# A nanobody against a Nitrospirota acylphosphatase

The surface this nanobody covers on its target, an acylphosphatase from Nitrospirota, consists of an exposed β-strand and part of a neighbouring helix. Such a strand offers both its backbone and its side chains to a partner.

Target sequence: MPQIESIHIYVSGKVQGVGYRDFTQRRAADLQLKGYARNLADGRVEIEVEGERAKIEELVQSLRQGPPRSKVTAVDISWGPSSNRFHAFSIRS

Starting nanobody: QVQLQESGGGLVQPGGSLRLSCSASGSTLGIIATGWYRQALGKQRELVANIDSGGKIKYIDSVKGRFTISRDNAKNMVYLQMNSLKPEDTAVYFCNAIQRHRDNPFRITDYWGQGTQVTVSS

A model of the two together, with the target as the first chain:
Amino acid sequence: MPQIESIHIYVSGKVQGVGYRDFTQRRAADLQLKGYARNLADGRVEIEVEGERAKIEELVQSLRQGPPRSKVTAVDISWGPSSNRFHAFSIRS
Amino acid sequence: QVQLQESGGGLVQPGGSLRLSCSASGSTLGIIATGWYRQALGKQRELVANIDSGGKIKYIDSVKGRFTISRDNAKNMVYLQMNSLKPEDTAVYFCNAIQRHRDNPFRITDYWGQGTQVTVSS
């Protein structure tokens, strides 16, 4: 059975106002990952994701690139145990 | 925070050489690996070469024997010597650093530079 893991992610750079949260939601949905993405007041995008580790790693690869108008300068990742609390991938404000 | 800055990109003919440089500044304690990635137009960013804190080096197969990564820890510099360049090496090249945090070993931060364009054309 696949192991369900959790990751908490902060993305820095030119990442707000460039479609980053929509990009993340579409990729996460394609990978059957659950969680959320939201903009932070300091200019970062916060993402929390639960799912199969291999699928999470695919998402992270996409996040390093981001959508075409983005410029990612840092991806801060913290792995942890899954709480299994998300039912879809949503955009939060 | 770690800031990375690349230099040394440019236009070069097939068979030519370029040397890329990356300087790291800021809070560099805990960096466990540095390296180079590249992104060709319309493609995903891919590893080119990596060197870890113990000096272990990895290259992708397509650059072995042509590219050499090296490091000067005293200057916080990482270099990529690129020889025998081919049109397929055309890409934006990004310096990368991976930092492990002493107070939370489950926290890893990837840092990226702005990128430097390498164009190989006749």

Numbering is sequential along each chain and follows no antibody scheme. All structures and effects of substitutions here are computed predictions, not measurements.

At the start, the binder's CDR3 loop and the framework residue after it run along the target strand. Binder F106, I108, D110 and W112 make backbone hydrogen bonds with target W79, I77, V75 and T73, respectively. Binder R107 and T109 meet target D76, Y111 rests on target A74, and D110 and W112 reach R64 on the target helix. Every substitution is in the binder, and each candidate is built on and compared with the best design so far.

## R107F

With R107F, is the modelled complex more or less stable? Much less stable. The arginine lies against target D76 and forms a salt bridge with it, whereas the phenylalanine candidate has no reliable placement on the target. A nonpolar ring offers a carboxylate neither charge nor a hydrogen bond, which probably explains the loss.

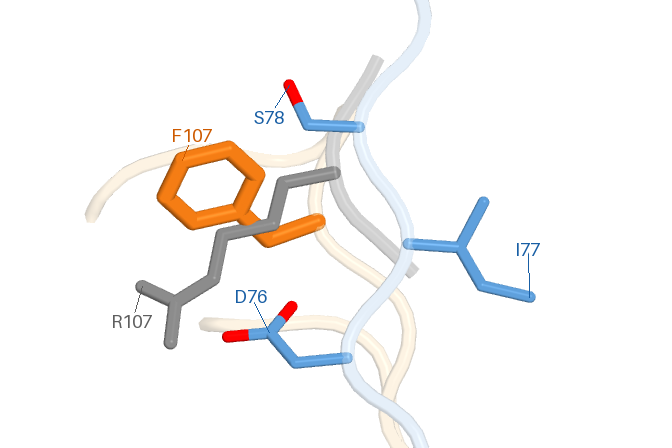
R107F beside target D76, I77 and S78, with the old side chain gray, the new one orange and target residues blue. The close-ups each come from a single predicted structure, whose polar contacts are dashed; the text goes by what most predictions agree on, which may be fewer bonds.

## F106Y, T109E and D110W

Are F106Y, T109E and D110W together likely to hurt the interaction? Yes, badly, and the predicted arrangement becomes uncertain. Glutamate puts a negative charge where T109 hydrogen-bonds to the target's acidic D76, and tryptophan cannot keep D110's salt bridge to target R64. Either could be costly, but the three effects cannot be separated here.

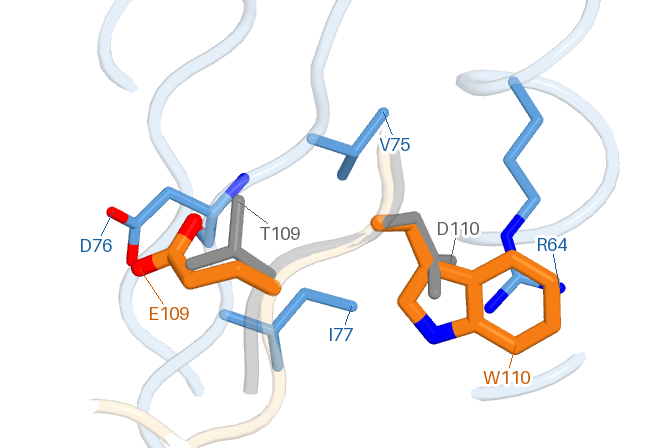
D110W and T109E, laid onto the earlier design's pose, with target R64, V75, D76 and I77.

## T109K

Is T109K neutral for predicted binding? No, it is strongly detrimental. Threonine nestles against target D76 and hydrogen-bonds to it; with lysine, no convincing complex emerges. A positive charge might seem to suit an aspartate, but the short, branched threonine favors strand geometry and may simply fit better.

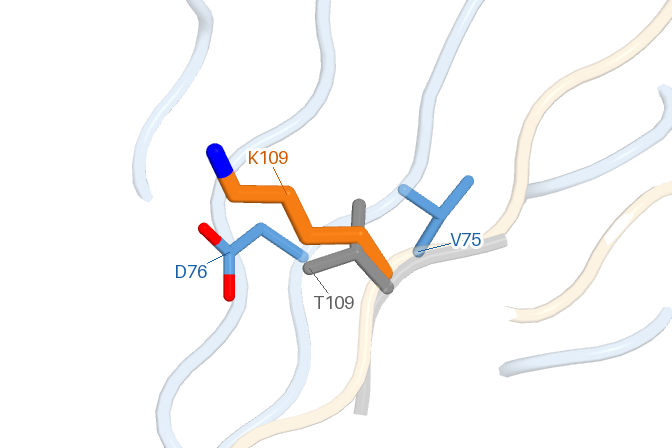
T109K with target V75 and D76.

## I108Y

Does I108Y weaken predicted binding? No, it strengthens it. Tyrosine keeps the backbone hydrogen bond to target I77 and gains no contact of its own, but binder F106 now leans against target W79. The larger ring may help indirectly, by settling this end of the loop. I108Y is carried forward.

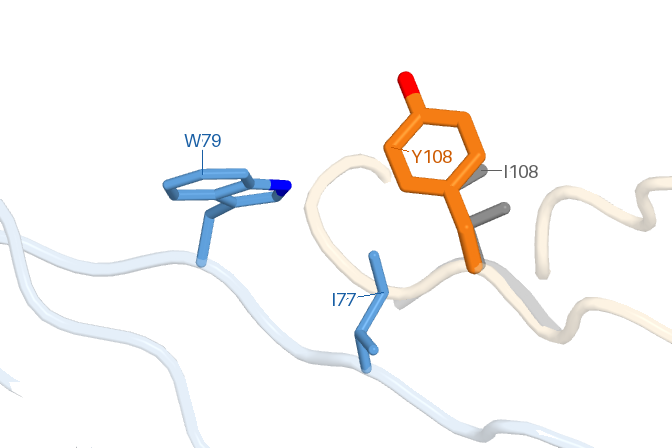
I108Y with target I77 and W79.

## R107K, Y108N and T109Y

Is the candidate with R107K, Y108N and T109Y expected to bind more or less tightly? Far less tightly, with no dependable binding geometry. Lysine keeps the positive charge, but both side chains that meet target D76 are replaced, and the residue paired with target I77 loses its ring. No single substitution can be blamed.

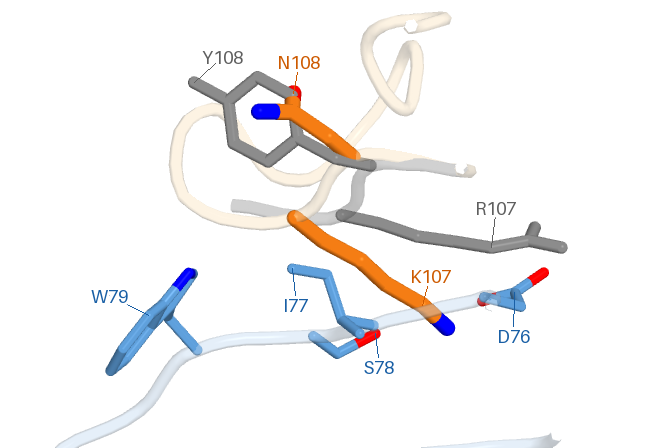
Y108N and R107K, laid onto the earlier design's pose, with target D76, I77, S78 and W79.

## F106Y, Y108S and Y111G

After F106Y, Y108S and Y111G, does predicted affinity go down? Yes, sharply, and the binder's position is left in doubt. Serine removes the ring beside target I77, while glycine removes the one covering target A74 and loosens the backbone. Those losses are plausible causes, though neither is isolated.

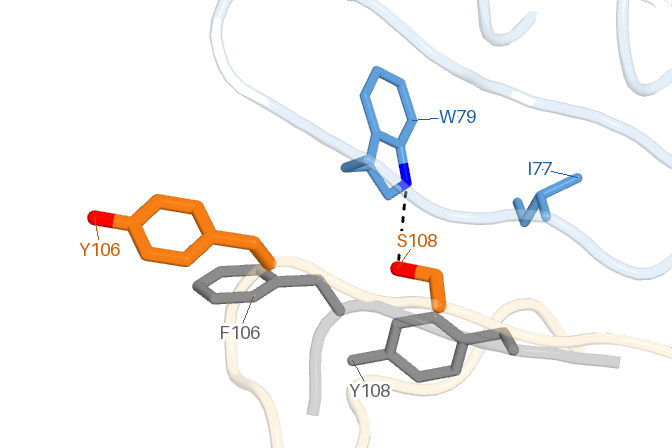
Y108S and F106Y with target I77 and W79.

## F106I

Would F106I make the computed complex more or less stable? Much less stable. Phenylalanine makes a backbone hydrogen bond to target W79 and lies against that residue, while isoleucine yields no trustworthy pose. Both are hydrophobic, so the flat aromatic shape may be what suits the tryptophan.

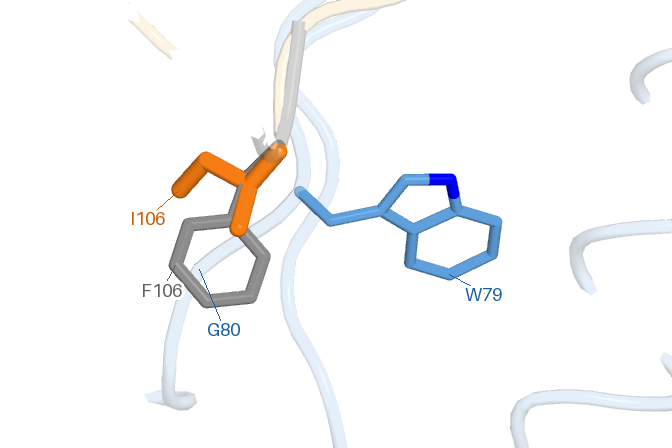
F106I with target W79 and G80.

## T109R

Is T109R likely to harm the interaction? Yes, a large loss is predicted. Threonine's snug, hydrogen-bonded contact with target D76 gives way to a complex that cannot be modelled reliably. As with lysine, a long basic side chain seems a poor fit, perhaps because binder R107 already pairs with that aspartate.

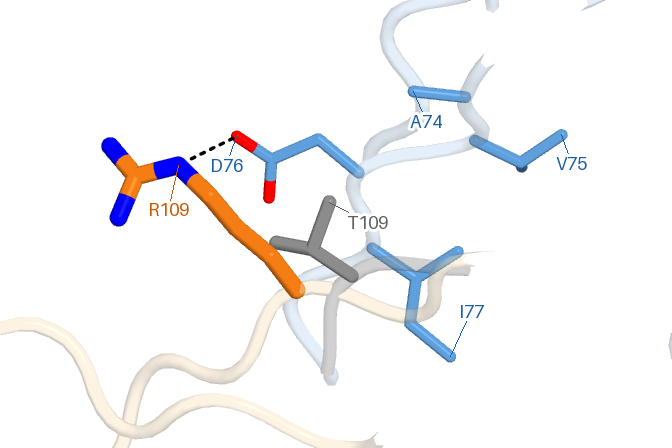
T109R with target A74, V75, D76 and I77.

## D110E

Is D110E a neutral change in the predictions? No, it is highly beneficial. Like aspartate, glutamate lies against target R64, forms a salt bridge with it and keeps the backbone hydrogen bond to target V75. Elsewhere, binder Q39 gains a hydrogen bond to target Q65, binder R45 loses its backbone hydrogen bond to that residue, and F106 no longer leans on target W79.

The extra methylene may let the salt bridge and strand pairing coexist more comfortably, although the contacts alone do not explain so large a gain. D110E joins I108Y in the best design so far.

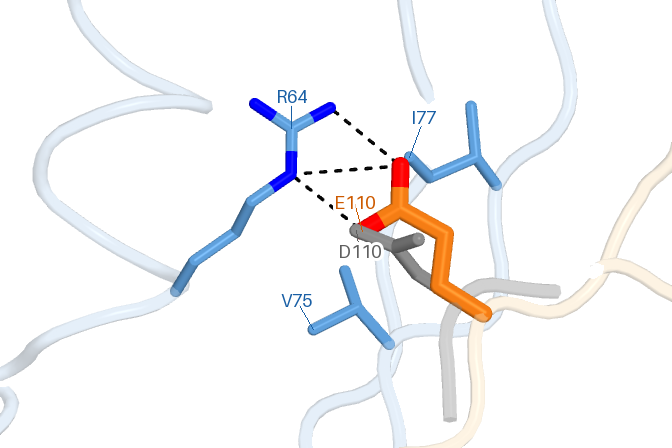
D110E with target R64, V75 and I77.

## F106Y

Does F106Y weaken modelled binding? No, binding looks about the same. Both residues make the backbone hydrogen bond to target W79, and the added hydroxyl finds no partner on the target. This fits a site that accepts either ring. The best design so far keeps F106.

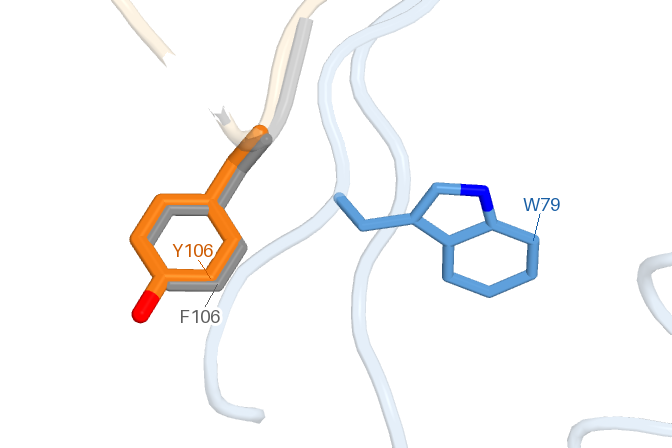
F106Y with target W79.

## G30N, F106Y and R107H

With G30N, F106Y and R107H, is the binder predicted to hold the target more or less tightly? More tightly. Histidine trades arginine's salt bridge with target D76 for a hydrogen bond, so a polar partner without a full charge appears sufficient. Y106 now rests against target W79, and binder Y108 both touches and hydrogen-bonds to that tryptophan. Position 30, in CDR1, has no lasting target contact before or after.

Since F106Y alone makes little difference, the gain probably involves another substitution or the combination. All three are carried forward.

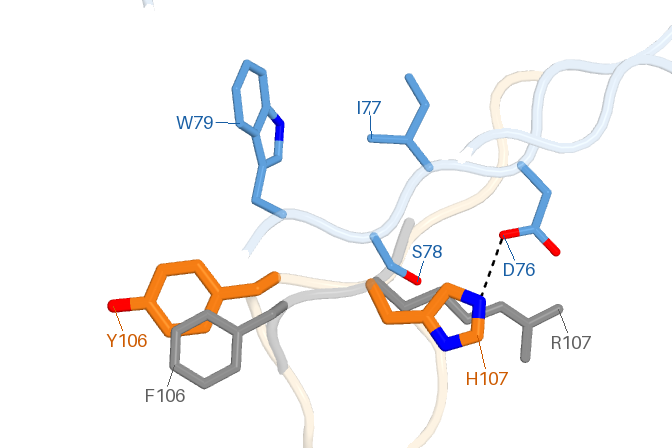
F106Y and R107H with target D76, I77, S78 and W79.

## H107Y, Y108S and E110Q

Does expected affinity fall after H107Y, Y108S and E110Q? Yes, steeply, and no clear docking arrangement remains. Tyrosine replaces the histidine bonded to target D76, serine cannot cover target I77 and W79 as Y108 does, and glutamine lacks the charge for a salt bridge with target R64. Any of these could contribute.

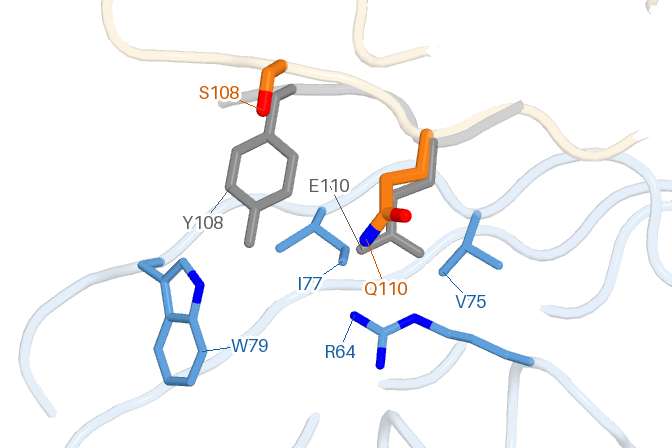
Y108S and E110Q, laid onto the earlier design's pose, with target R64, V75, I77 and W79.

## Y111I

With Y111I in the binder, is the predicted complex more or less stable? Less stable. Tyrosine sits against target A74, whereas isoleucine only grazes target T73 and A74. Binder Y108 also loses its hydrogen bond and close contact with target W79. A broad ring probably covers the small alanine better and may steady the rest of the loop.

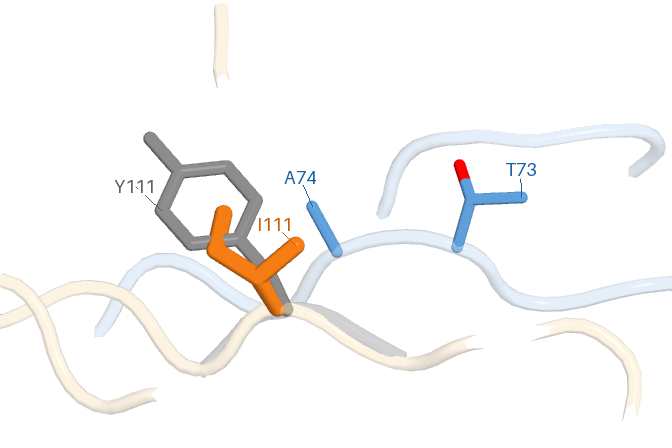
Y111I with target T73 and A74.

## H107R, Y108S and E110D

Are H107R, Y108S and E110D likely to hurt the interaction? Yes, the predicted loss is large. Arginine restores the salt bridge to target D76 and touches target S78. Aspartate keeps the links to target R64 and V75 but loses glutamate's contact with target I77, and binder R45 regains its backbone hydrogen bond to target Q65. Serine retains only the backbone bond to I77, giving up tyrosine's side-chain contacts with I77 and W79.

Two salt bridges and intact strand pairing are apparently not enough. The missing ring and the shorter acid are both plausible causes.

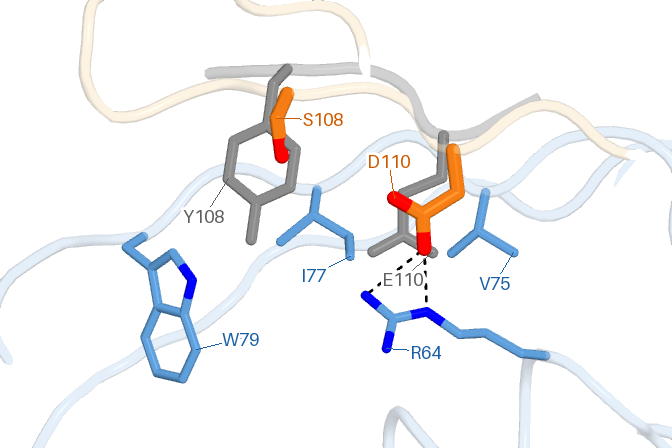
E110D and Y108S with target R64, V75, I77 and W79.

## H107K, Y108N and Y111F

Taken together, are H107K, Y108N and Y111F neutral for computed binding? No, they are very detrimental, and the binder finds no credible position. Lysine replaces the histidine at target D76, asparagine removes the ring spanning target I77 and W79, and phenylalanine keeps a ring for target A74. Every candidate with a small polar residue at 108 has fared poorly, but always alongside other substitutions.

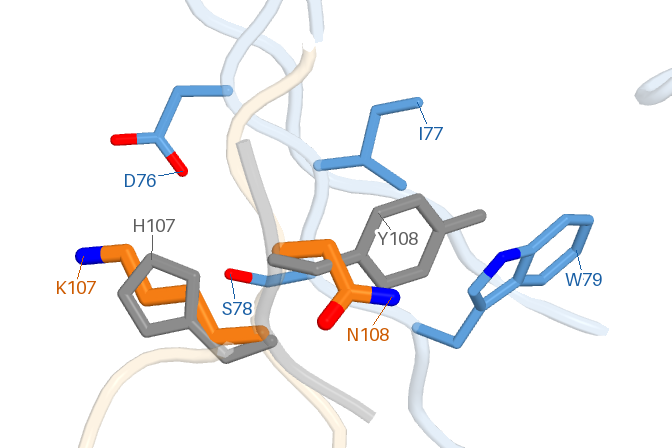
Y108N and H107K, laid onto the earlier design's pose, with target D76, I77, S78 and W79.

## Y108F

Does Y108F weaken predicted binding? Yes, it does. Phenylalanine keeps the backbone hydrogen bond and side-chain contact with target I77, but loses both the hydrogen bond and the close contact with target W79. Only the hydroxyl is removed, which suggests that it helps hold the ring against the tryptophan. Y108 stays.

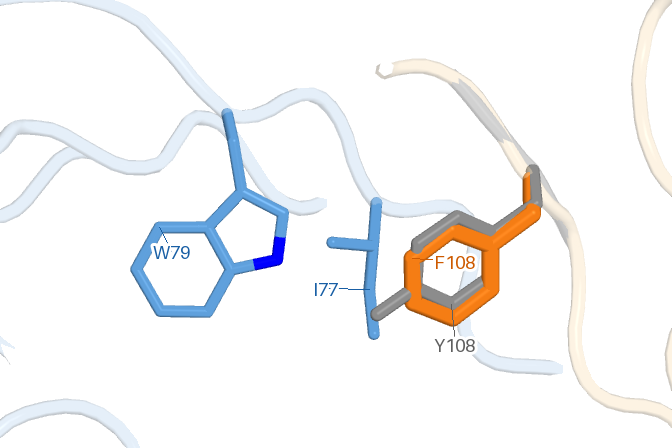
Y108F with target I77 and W79.

## What this target wants from a binder

The best design overall carries G30N, F106Y, R107H, I108Y and D110E. It is predicted to bind far better than the starting nanobody, with a confidently modelled interface.

Final nanobody: QVQLQESGGGLVQPGGSLRLSCSASGSTLNIIATGWYRQALGKQRELVANIDSGGKIKYIDSVKGRFTISRDNAKNMVYLQMNSLKPEDTAVYFCNAIQRHRDNPYHYTEYWGQGTQVTVSS

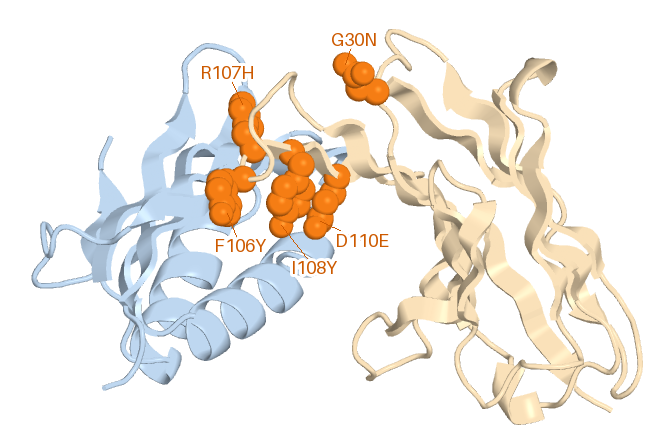
The whole final complex, with the target pale blue, the binder pale orange and the side chains that differ from the start as orange spheres.

The predictions favor a binder strand whose positions 106, 108, 110 and 112 pair through the backbone with target W79, I77, V75 and T73. Around target W79 they favor aromatic rings: phenylalanine or tyrosine at binder 106, and tyrosine at 108, which also covers target I77. Target D76 is best met by a hydrogen-bond donor such as histidine or arginine at binder 107, with compact threonine at 109.

Toward the helix, they favor glutamate over aspartate at binder 110 for the salt bridge with target R64, and tyrosine at 111 over target A74. Binder W112, against target R64 and T73, and Q39, bonded to target Q65, complete the interface, though neither is varied here.

The predictions argue against isoleucine at binder 106 or 111, phenylalanine at 107 or 108, and lysine or arginine at 109. Small polar residues at 108 and loss of the charge at 110 also look unfavorable, although that evidence comes only from combined substitutions.